# Reshaping a minibinder against a bacterial DNA repair protein

The target was a bacterial methylated-DNA--protein-cysteine methyltransferase, a protein that repairs DNA by moving a methyl group onto one of its own cysteines.

Target sequence: MMEQLDKGYLFTDIGALEVAGTEHGIMSVTFVENVDTGAACMTSVVQQCITELSQYFGGKRTMFSVLLNPGGTEFRRLVWLALCEIPFGQTKSYRDVAMAIHRPRSAHAVGGAVGHNPIAIIVPCHRVIGSDGALTGYTGGLDRKRWLLEHERRVLAARG

The binder was a 63-residue miniprotein, which began as: MEETIKEKGADMFELAEKARELAKKLGYDTSLFAVLQDKDGKFTAFFENDKGEELKIKLEIIN

Co-folded model of the target and the binder:
């Protein structure tokens, strides 16, 4: 039996985010250009996620508490957990992430896992950059990655 | 406050953007807003101003 996903949408300065999940956690946060008109009723988990993302974009939240339930391989989930340890406003290289998961020679495989991140922003793959500072890639596009990094810097500067 | 936007030939994404423009003219912050579907399949855009007052704009596609 296929579990039905609940969906909600948050429109932001950098595009619309689709939030999808079940009562067992958020499964995806993705930038979209369409609204799924056949989705299920919104659950409290999806509603909480939209609230937390709204607070993030508003500069009022730097850490997330919503329950996550992404799919993926064991290796991918290990990488995504390590990404969640990168503090708001900071960046790490792919090599730094590989070292953090005790796989120092696997930076290219880490790059693959980062690119397969199903939960944008909350699993902060935008905070992973090249060792020389190059943005390199982002599923939502480099303009969005740049915006997110600048946003986080601006929020920290305003608090400072 | 509640409003409704009906548009022939539009998709829901276009209606959401039209809702953003209406909300802006009404003095609401439009940089950030939610679009949610109720149990009857109807969509509503939710905007909030600096005082925490909510604007709801129902989004309807017509043939």
């Amino acid at each position: 039996m296929m579990e039905q996903l609940d969906k909600g949408y948050l429109f932001t300065d950098i595009g619309a985010l689709e939030v999808a999940g079940t009562e067992h956690g958020i499964m995806s946060v993705t930038f979209v250009e369409n609204v799924d008109t056949g989705a299920a009723c919104m659950t409290s988990v999806v509603q909480q996620c939209i609230t937390e993302l709204s607070q993030y974009f508003g500069g009022k939240r730097t850490m997330f508490s919503v329950l996550l339930n992404p799919g993926g391989t064991e290796f991918r989930r290990l990488v995504w957990l390590a990404l969640c340890e990168i503090p708001f406003g900071q960046t790490k290289s792919y090599r730094d992430v590989a070292m953090a998961i005790h796989r120092p020679r696997s930076a290219h495989a880490v790059g693959g896992a980062v690119g397969h991140n199903p939960i944008a922003i909350i699993v902060p793959c935008h905070r992973v950059i090249g060792s020389d500072g190059a943005l390199t890639g982002y599923t939502g596009g480099l303009d969005r990655k740049r915006w997110l990094l600048e946003h986080e810097r601006r929020v920290l500067a305003a608090r400072g | 406050m509640e409003e409704t936007i009906k548009e022939k030939g539009a998709d829901m994404f276009e209606l959401a953007e039209k809702a953003r423009e209406l909300a802006k003219k009404l003095g609401y912050d439009t940089s950030l807003f939610a679009v949610l579907q109720d149990k009857d399949g109807k969509f509503t855009a939710f905007f909030e101003n600096d005082k925490g007052e909510e604007l709801k704009i129902k989004l309807e596609i017509i043939n």

The target's site centred on a strand running from Gly8 to Thr12, flanked by a loop from Val32 to Met42 and by the helix residues Ile50, Ser54 and Phe57. The binder's second strand paired with that strand, while its first helix and third strand added side-chain contacts. All structures and binding outcomes here were predicted from models, and none was measured.

## 1. Position 38

Glutamate in place of the binder's Asp38 was predicted to have little effect on binding. Aspartate had only brushed the target's Cys41, and the longer acid found no lasting partner. The binder's Gln37 and Lys39 also lost their contacts with the target's loop, apparently at little cost. The starting design was kept.

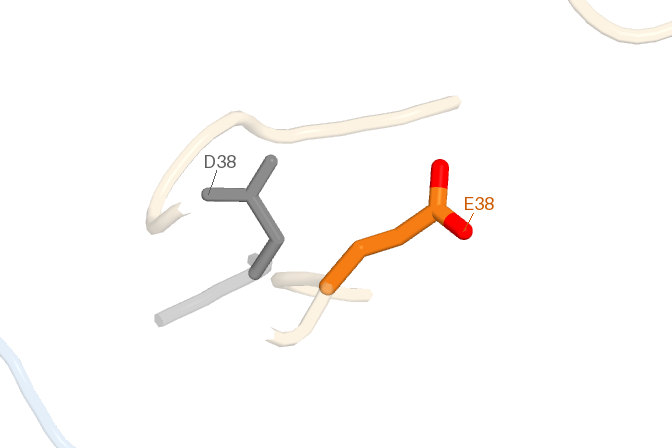
Glutamate in place of Asp38, with the old side chain gray and the new one orange; target residues, blue in these close-ups, are too distant to appear here. Only one of the repeated predictions is pictured each time, with dashes for its possible hydrogen bonds; only those that persist from model to model count as bonds in the text.

## 2. Position 43

Modelling placed leucine in place of the binder's Phe43 far below the best design so far. The ring, on the third strand, had rested against the target's Val35 and Thr37, and the mutant could not be positioned reliably. Hydrophobic character alone seemed insufficient here.

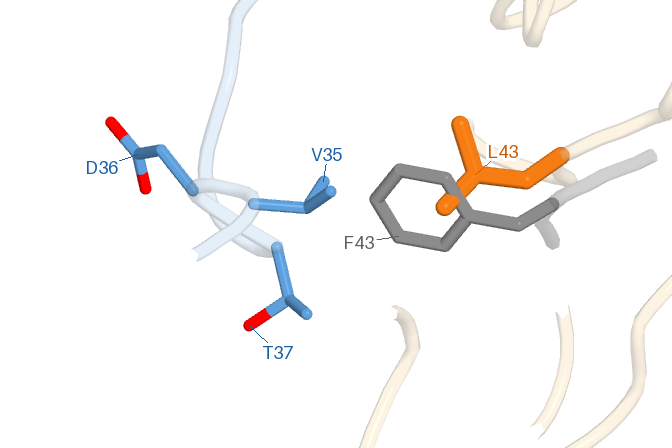
Leucine in place of Phe43, beside the target's Val35, Asp36 and Thr37.

## 3. Position 31

The mutant with arginine in place of the binder's Ser31 was predicted to bind about as well. This loop residue kept its backbone hydrogen bond with the target's Asp13 and now also lay against that residue. Despite the opposite charges, no advantage emerged, and serine stayed.

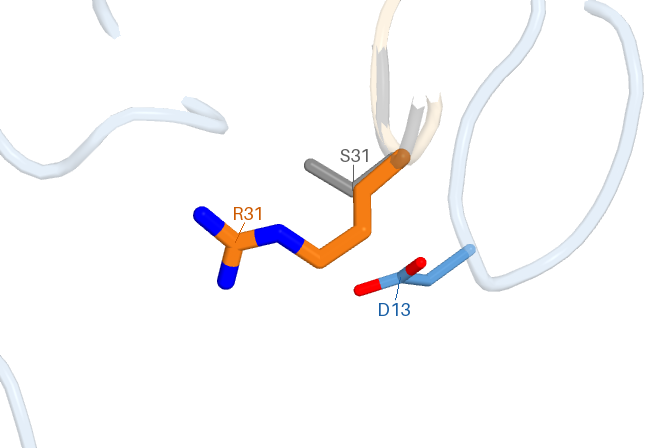
Arginine in place of Ser31, beside the target's Asp13.

## 4. Position 39

Introducing serine in place of the binder's Lys39 left predicted affinity essentially unchanged. Lysine had leaned from its loop onto the target's Cys41, which serine hardly reached. The binder's Gln37 again lost its hydrogen bond to the target's Thr37 backbone, suggesting that these contacts mattered little. Lysine stayed.

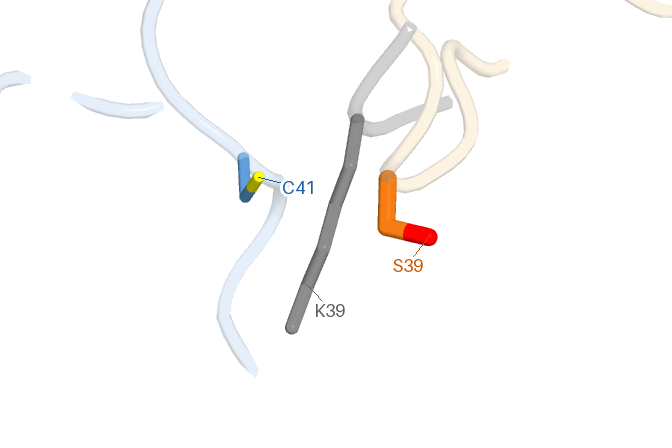
Serine in place of Lys39, near the target's Cys41.

## 5. Position 33

Valine in place of the binder's Phe33 was expected to weaken binding sharply. This second-strand phenylalanine had both hydrogen-bonded to the backbone of the target's Phe11 and nestled against that residue. Valine suits strands but offers much less surface, which may be why no convincing complex emerged.

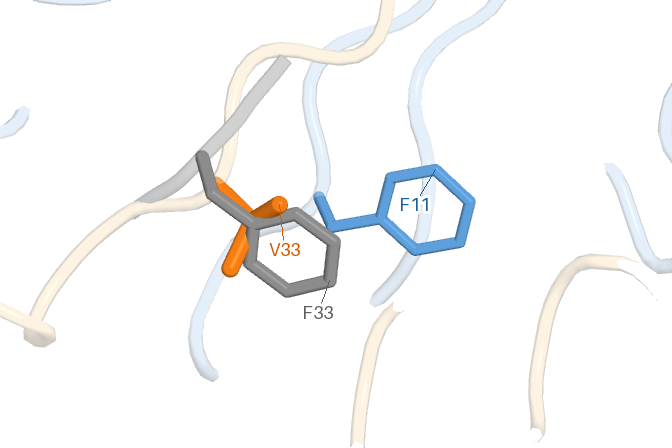
Valine in place of Phe33, beside the target's Phe11.

## 6. Position 20

Tryptophan in place of the binder's Arg20 greatly weakened predicted binding. From the first helix, arginine had only grazed the target's Phe11 and Thr12, yet the mutant had no dependable binding position. Perhaps the rigid indole could not fit where a flexible chain had.

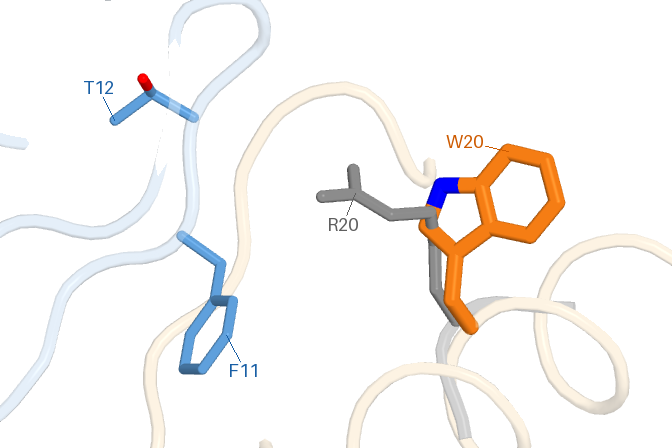
Tryptophan in place of Arg20, near the target's Phe11 and Thr12.

## 7. Position 34

The prediction for valine in place of the binder's Ala34 fell far below the best design so far. Alanine, on the pairing strand, had lightly touched the target's Tyr9, Leu10 and Ile50. The mutant's placement was uncertain, possibly because a branched side chain held the strands apart.

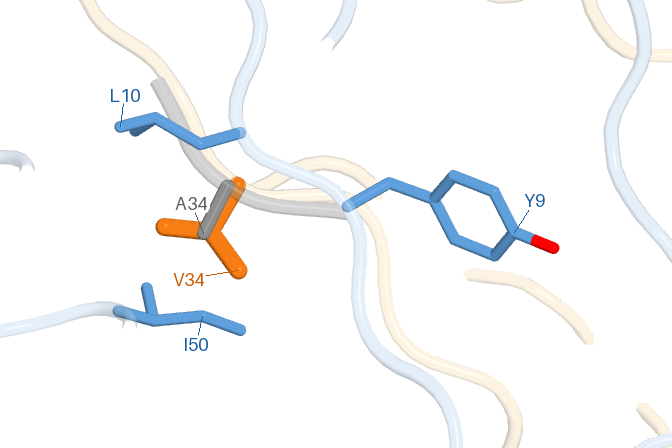
Valine in place of Ala34, near the target's Tyr9, Leu10 and Ile50.

## 8. Position 13

The mutant with tyrosine in place of the binder's Phe13 was predicted to bind better. From the first helix, phenylalanine had contacted the target's Phe11, Ala16, Glu33 and Asn34. Tyrosine preserved these contacts and also reached the target's Val35. Its hydroxyl plausibly extended the ring's reach while suiting the partly polar loop. This became the best design so far.

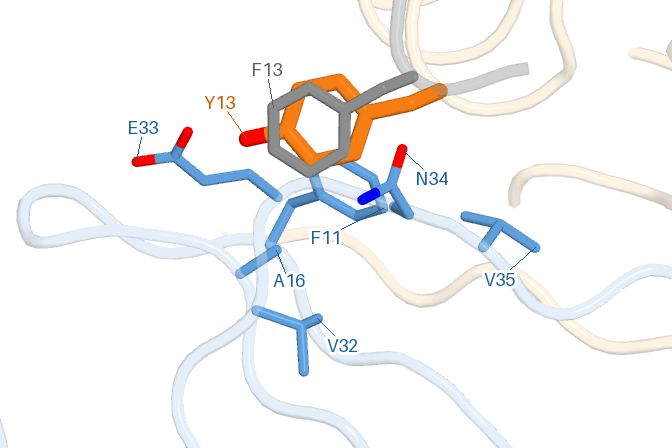
Tyrosine in place of Phe13, among the target's Phe11, Ala16 and Val32 to Val35.

## 9. Position 13

Introducing lysine in place of the binder's new Tyr13 greatly decreased predicted affinity. The ring had bridged the target's Phe11 and the loop beside it, and with lysine the model found no trustworthy arrangement. Even with the target's Glu33 nearby, a positive charge was apparently no substitute for a flat surface.

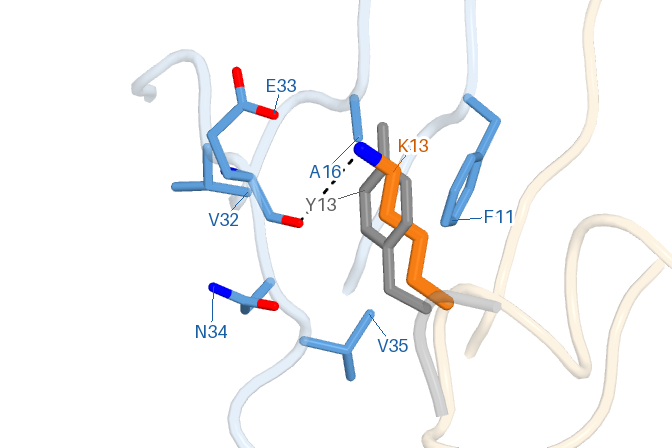
Lysine in place of Tyr13, with the target's Phe11, Ala16 and Val32 to Val35.

## 10. Position 43

Glutamine in place of the binder's Phe43 was expected to weaken binding severely. Close contact with the target's Val35 and Thr37 gave way to glancing contact with them and Asp36. A flexible, polar amide probably covered this patch poorly.

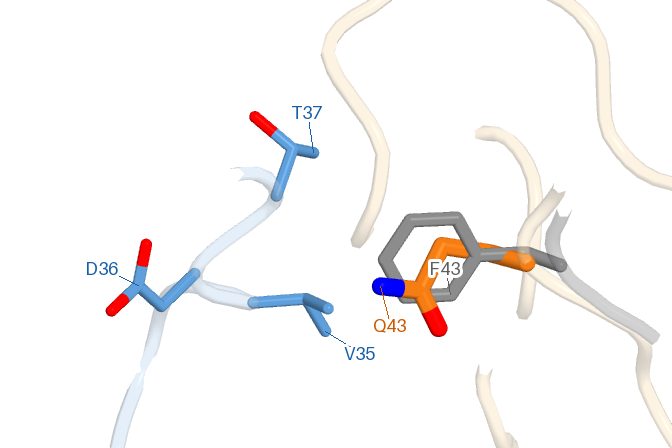
Glutamine in place of Phe43, near the target's Val35, Asp36 and Thr37.

## 11. Position 33

Tyrosine in place of the binder's Phe33 greatly weakened predicted binding. Both the backbone hydrogen bond and the packing with the target's Phe11 survived, so the contacts did not explain the drop. One possibility was that the hydroxyl had no room or no polar partner.

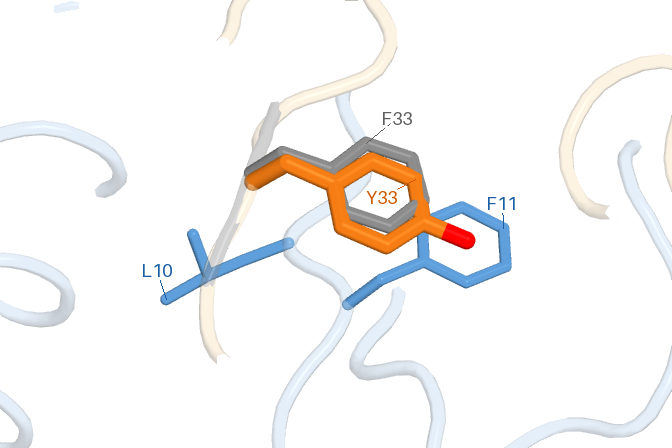
Tyrosine in place of Phe33, beside the target's Leu10 and Phe11.

## 12. Position 43

Modelling put valine in place of the binder's Phe43 below the best design so far. Valine lost the target's Val35 and only skimmed Thr37, although the binder's Gln37 now settled against that threonine. Valine was probably too short, though why it cost less than leucine was unclear.

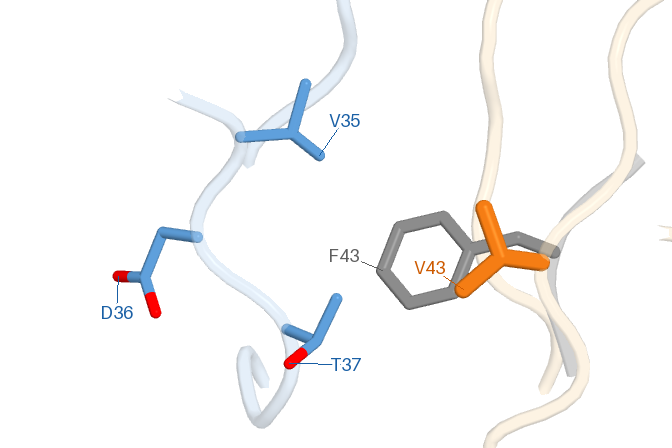
Valine in place of Phe43, near the target's Val35, Asp36 and Thr37.

## 13. Position 13

The mutant with leucine in place of the binder's Tyr13 was predicted to bind far worse. Leucine still met the target's Phe11 but lost Ala16 and the loop from Glu33 to Val35. The backbone hydrogen bond between the binder's Ser31 and the target's Asp13 also disappeared. Spanning strand and loop seemed to require a ring.

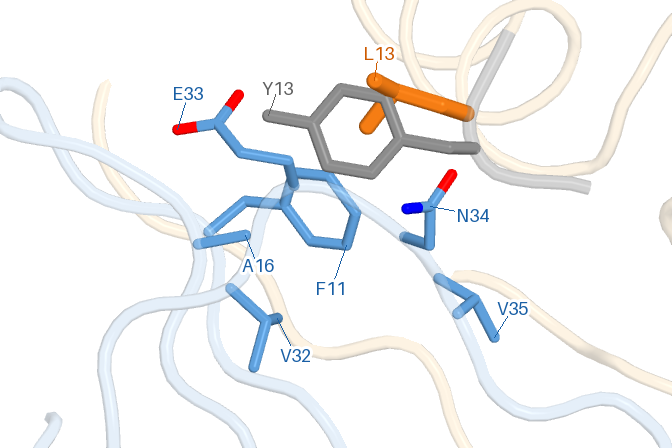
Leucine in place of Tyr13, with the target's Phe11, Ala16 and Val32 to Val35.

## 14. Position 43

Introducing serine in place of the binder's Phe43 sharply decreased predicted affinity. Small and polar, serine made no persistent contact with the target, presumably leaving uncovered the Val35 and Thr37 patch where the ring had sat.

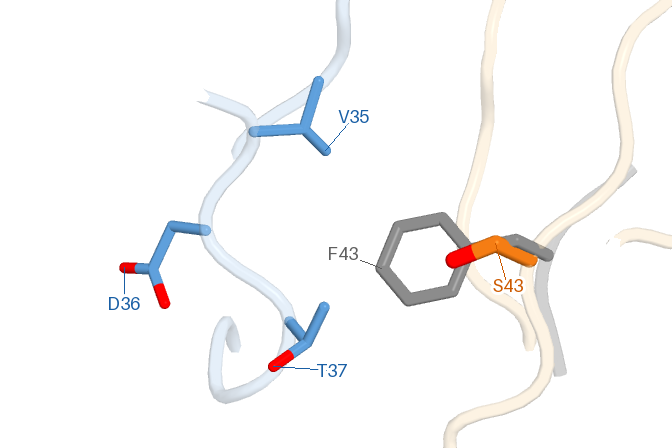
Serine in place of Phe43, with the target's Val35, Asp36 and Thr37.

## 15. Position 33

Leucine in place of the binder's Phe33 was expected to weaken binding greatly. The mutant had no credible docked position, so its contacts could not be read. Leucine is larger than valine, but it likewise lacks the aromatic face that may have suited the target's Phe11.

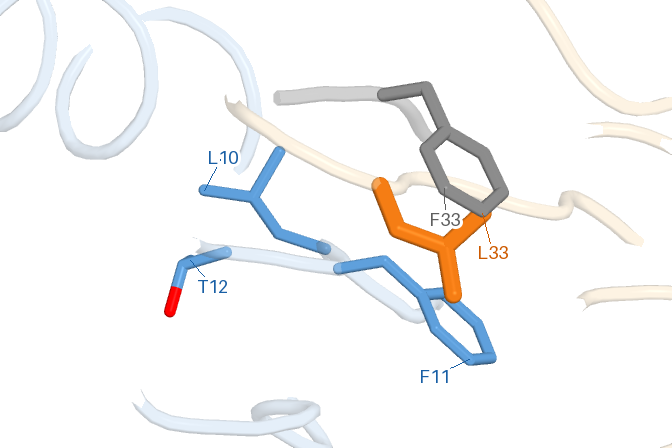
Leucine in place of Phe33, laid onto the earlier design's pose beside the target's Leu10, Phe11 and Thr12.

## 16. Position 36

Arginine in place of the binder's Leu36 weakened predicted binding. Both side chains lay against the target's Met42 from the second strand, so no lost contact accounted for the result. A charged group may simply have been a poorer neighbour for methionine.

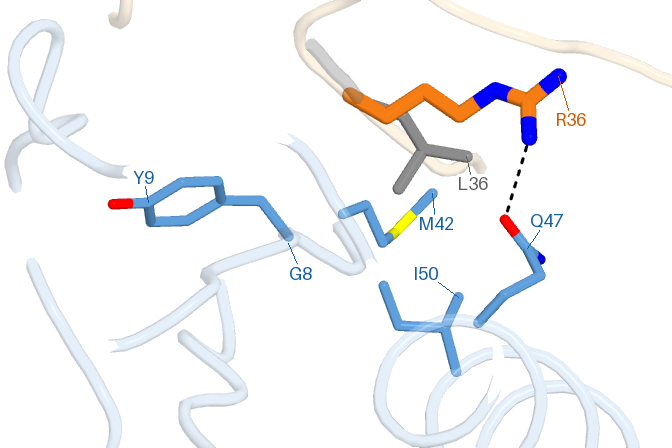
Arginine in place of Leu36, among the target's Gly8, Tyr9, Met42, Gln47 and Ile50.

## 17. Position 43

The prediction for tryptophan in place of the binder's Phe43 came out above the best design so far. The indole kept the target's Val35 and Thr37 and extended to its Tyr9. A broader aromatic surface, linking the target's loop and strand, was the likely reason. Trp43 was carried forward alongside Tyr13.

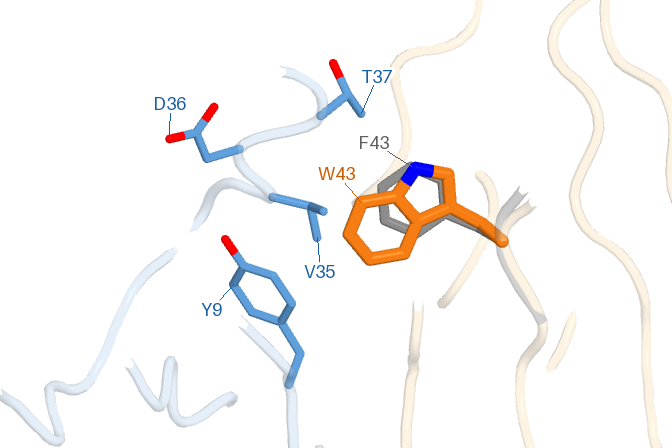
Tryptophan in place of Phe43, beside the target's Tyr9, Val35, Asp36 and Thr37.

## 18. Position 33

The mutant with leucine in place of the binder's Phe33, now also carrying Trp43, was predicted to bind far worse. Once more, the model could not settle on a complex. The larger ring at position 43 apparently did not compensate for removing the one against the target's Phe11.

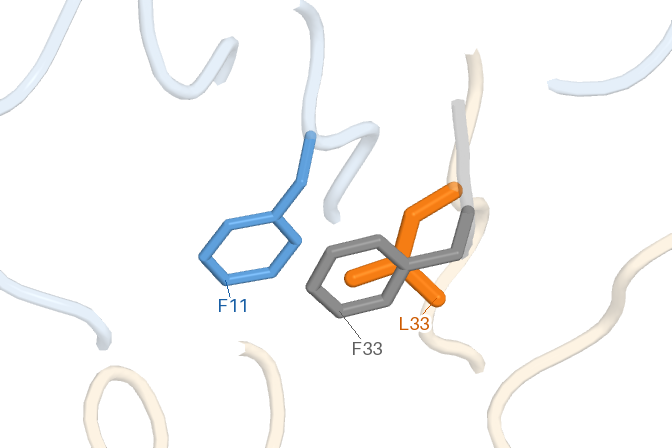
Leucine in place of Phe33, beside the target's Phe11.

## 19. Position 32

Introducing alanine in place of the binder's Leu32 increased predicted affinity, and the replacement was kept. From the second strand, leucine had contacted the target's Leu10, Thr12, Ser54 and Phe57, whereas alanine retained only Leu10.

Elsewhere, the binder's Arg20 and Gln37 gained hydrogen bonds to the backbones of the target's Thr12 and Thr37, respectively. The binder's Leu36 reached the target's Gly8, while its Met12 lost contact with the target's Thr37. Trimming the side chain may have let the whole binder sit more snugly.

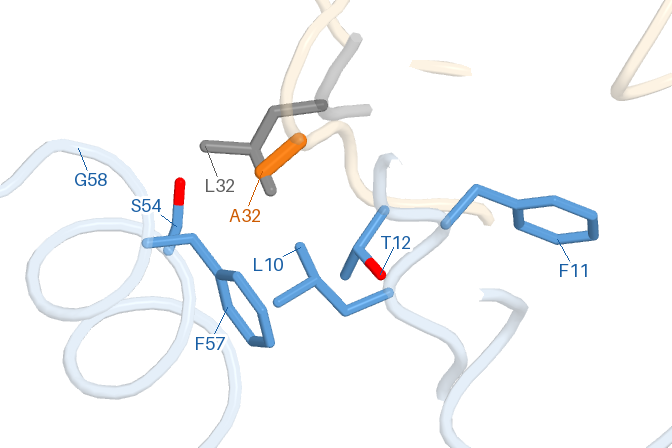
Alanine in place of Leu32, near the target's Leu10, Phe11, Thr12, Ser54, Phe57 and Gly58.

## What this target wants from a binder

The best design overall combined Tyr13, Ala32 and Trp43. It had a confidently modelled interface and was predicted to bind far better than the starting design.

Final sequence: MEETIKEKGADMYELAEKARELAKKLGYDTSAFAVLQDKDGKWTAFFENDKGEELKIKLEIIN

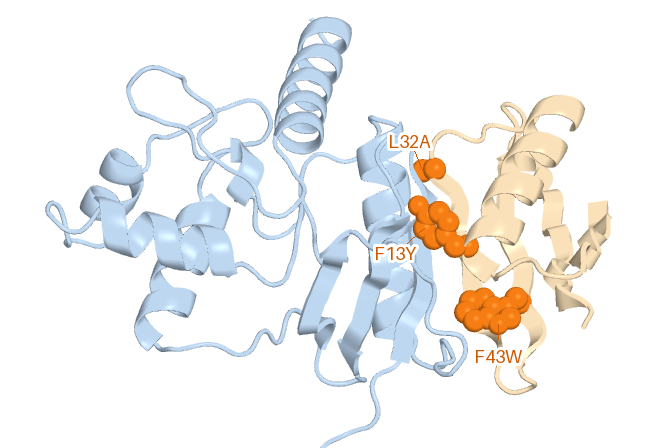
The final complex, with the target pale blue, the binder pale orange and the replaced side chains as orange spheres.

The predictions favored a paired strand supported by aromatic side chains. The binder's Ser31, Phe33 and Val35 made backbone hydrogen bonds with the target's Asp13, Phe11 and Tyr9, respectively. Of the residues tried in the binder, tyrosine did best at position 13, bridging the target's Phe11 and its loop, and tryptophan did best at 43, covering the target's Tyr9, Val35 and Thr37. Position 33 favored phenylalanine, even over tyrosine.

Along the binder's pairing strand, the models preferred small alanines at 32 and 34 and a hydrophobic leucine at 36. They argued against non-aromatic side chains at 13, 33 and 43, tryptophan at 20, valine at 34 and arginine at 36. The binder's positions 31, 38 and 39 each tolerated the polar replacement tried, with no predicted gain.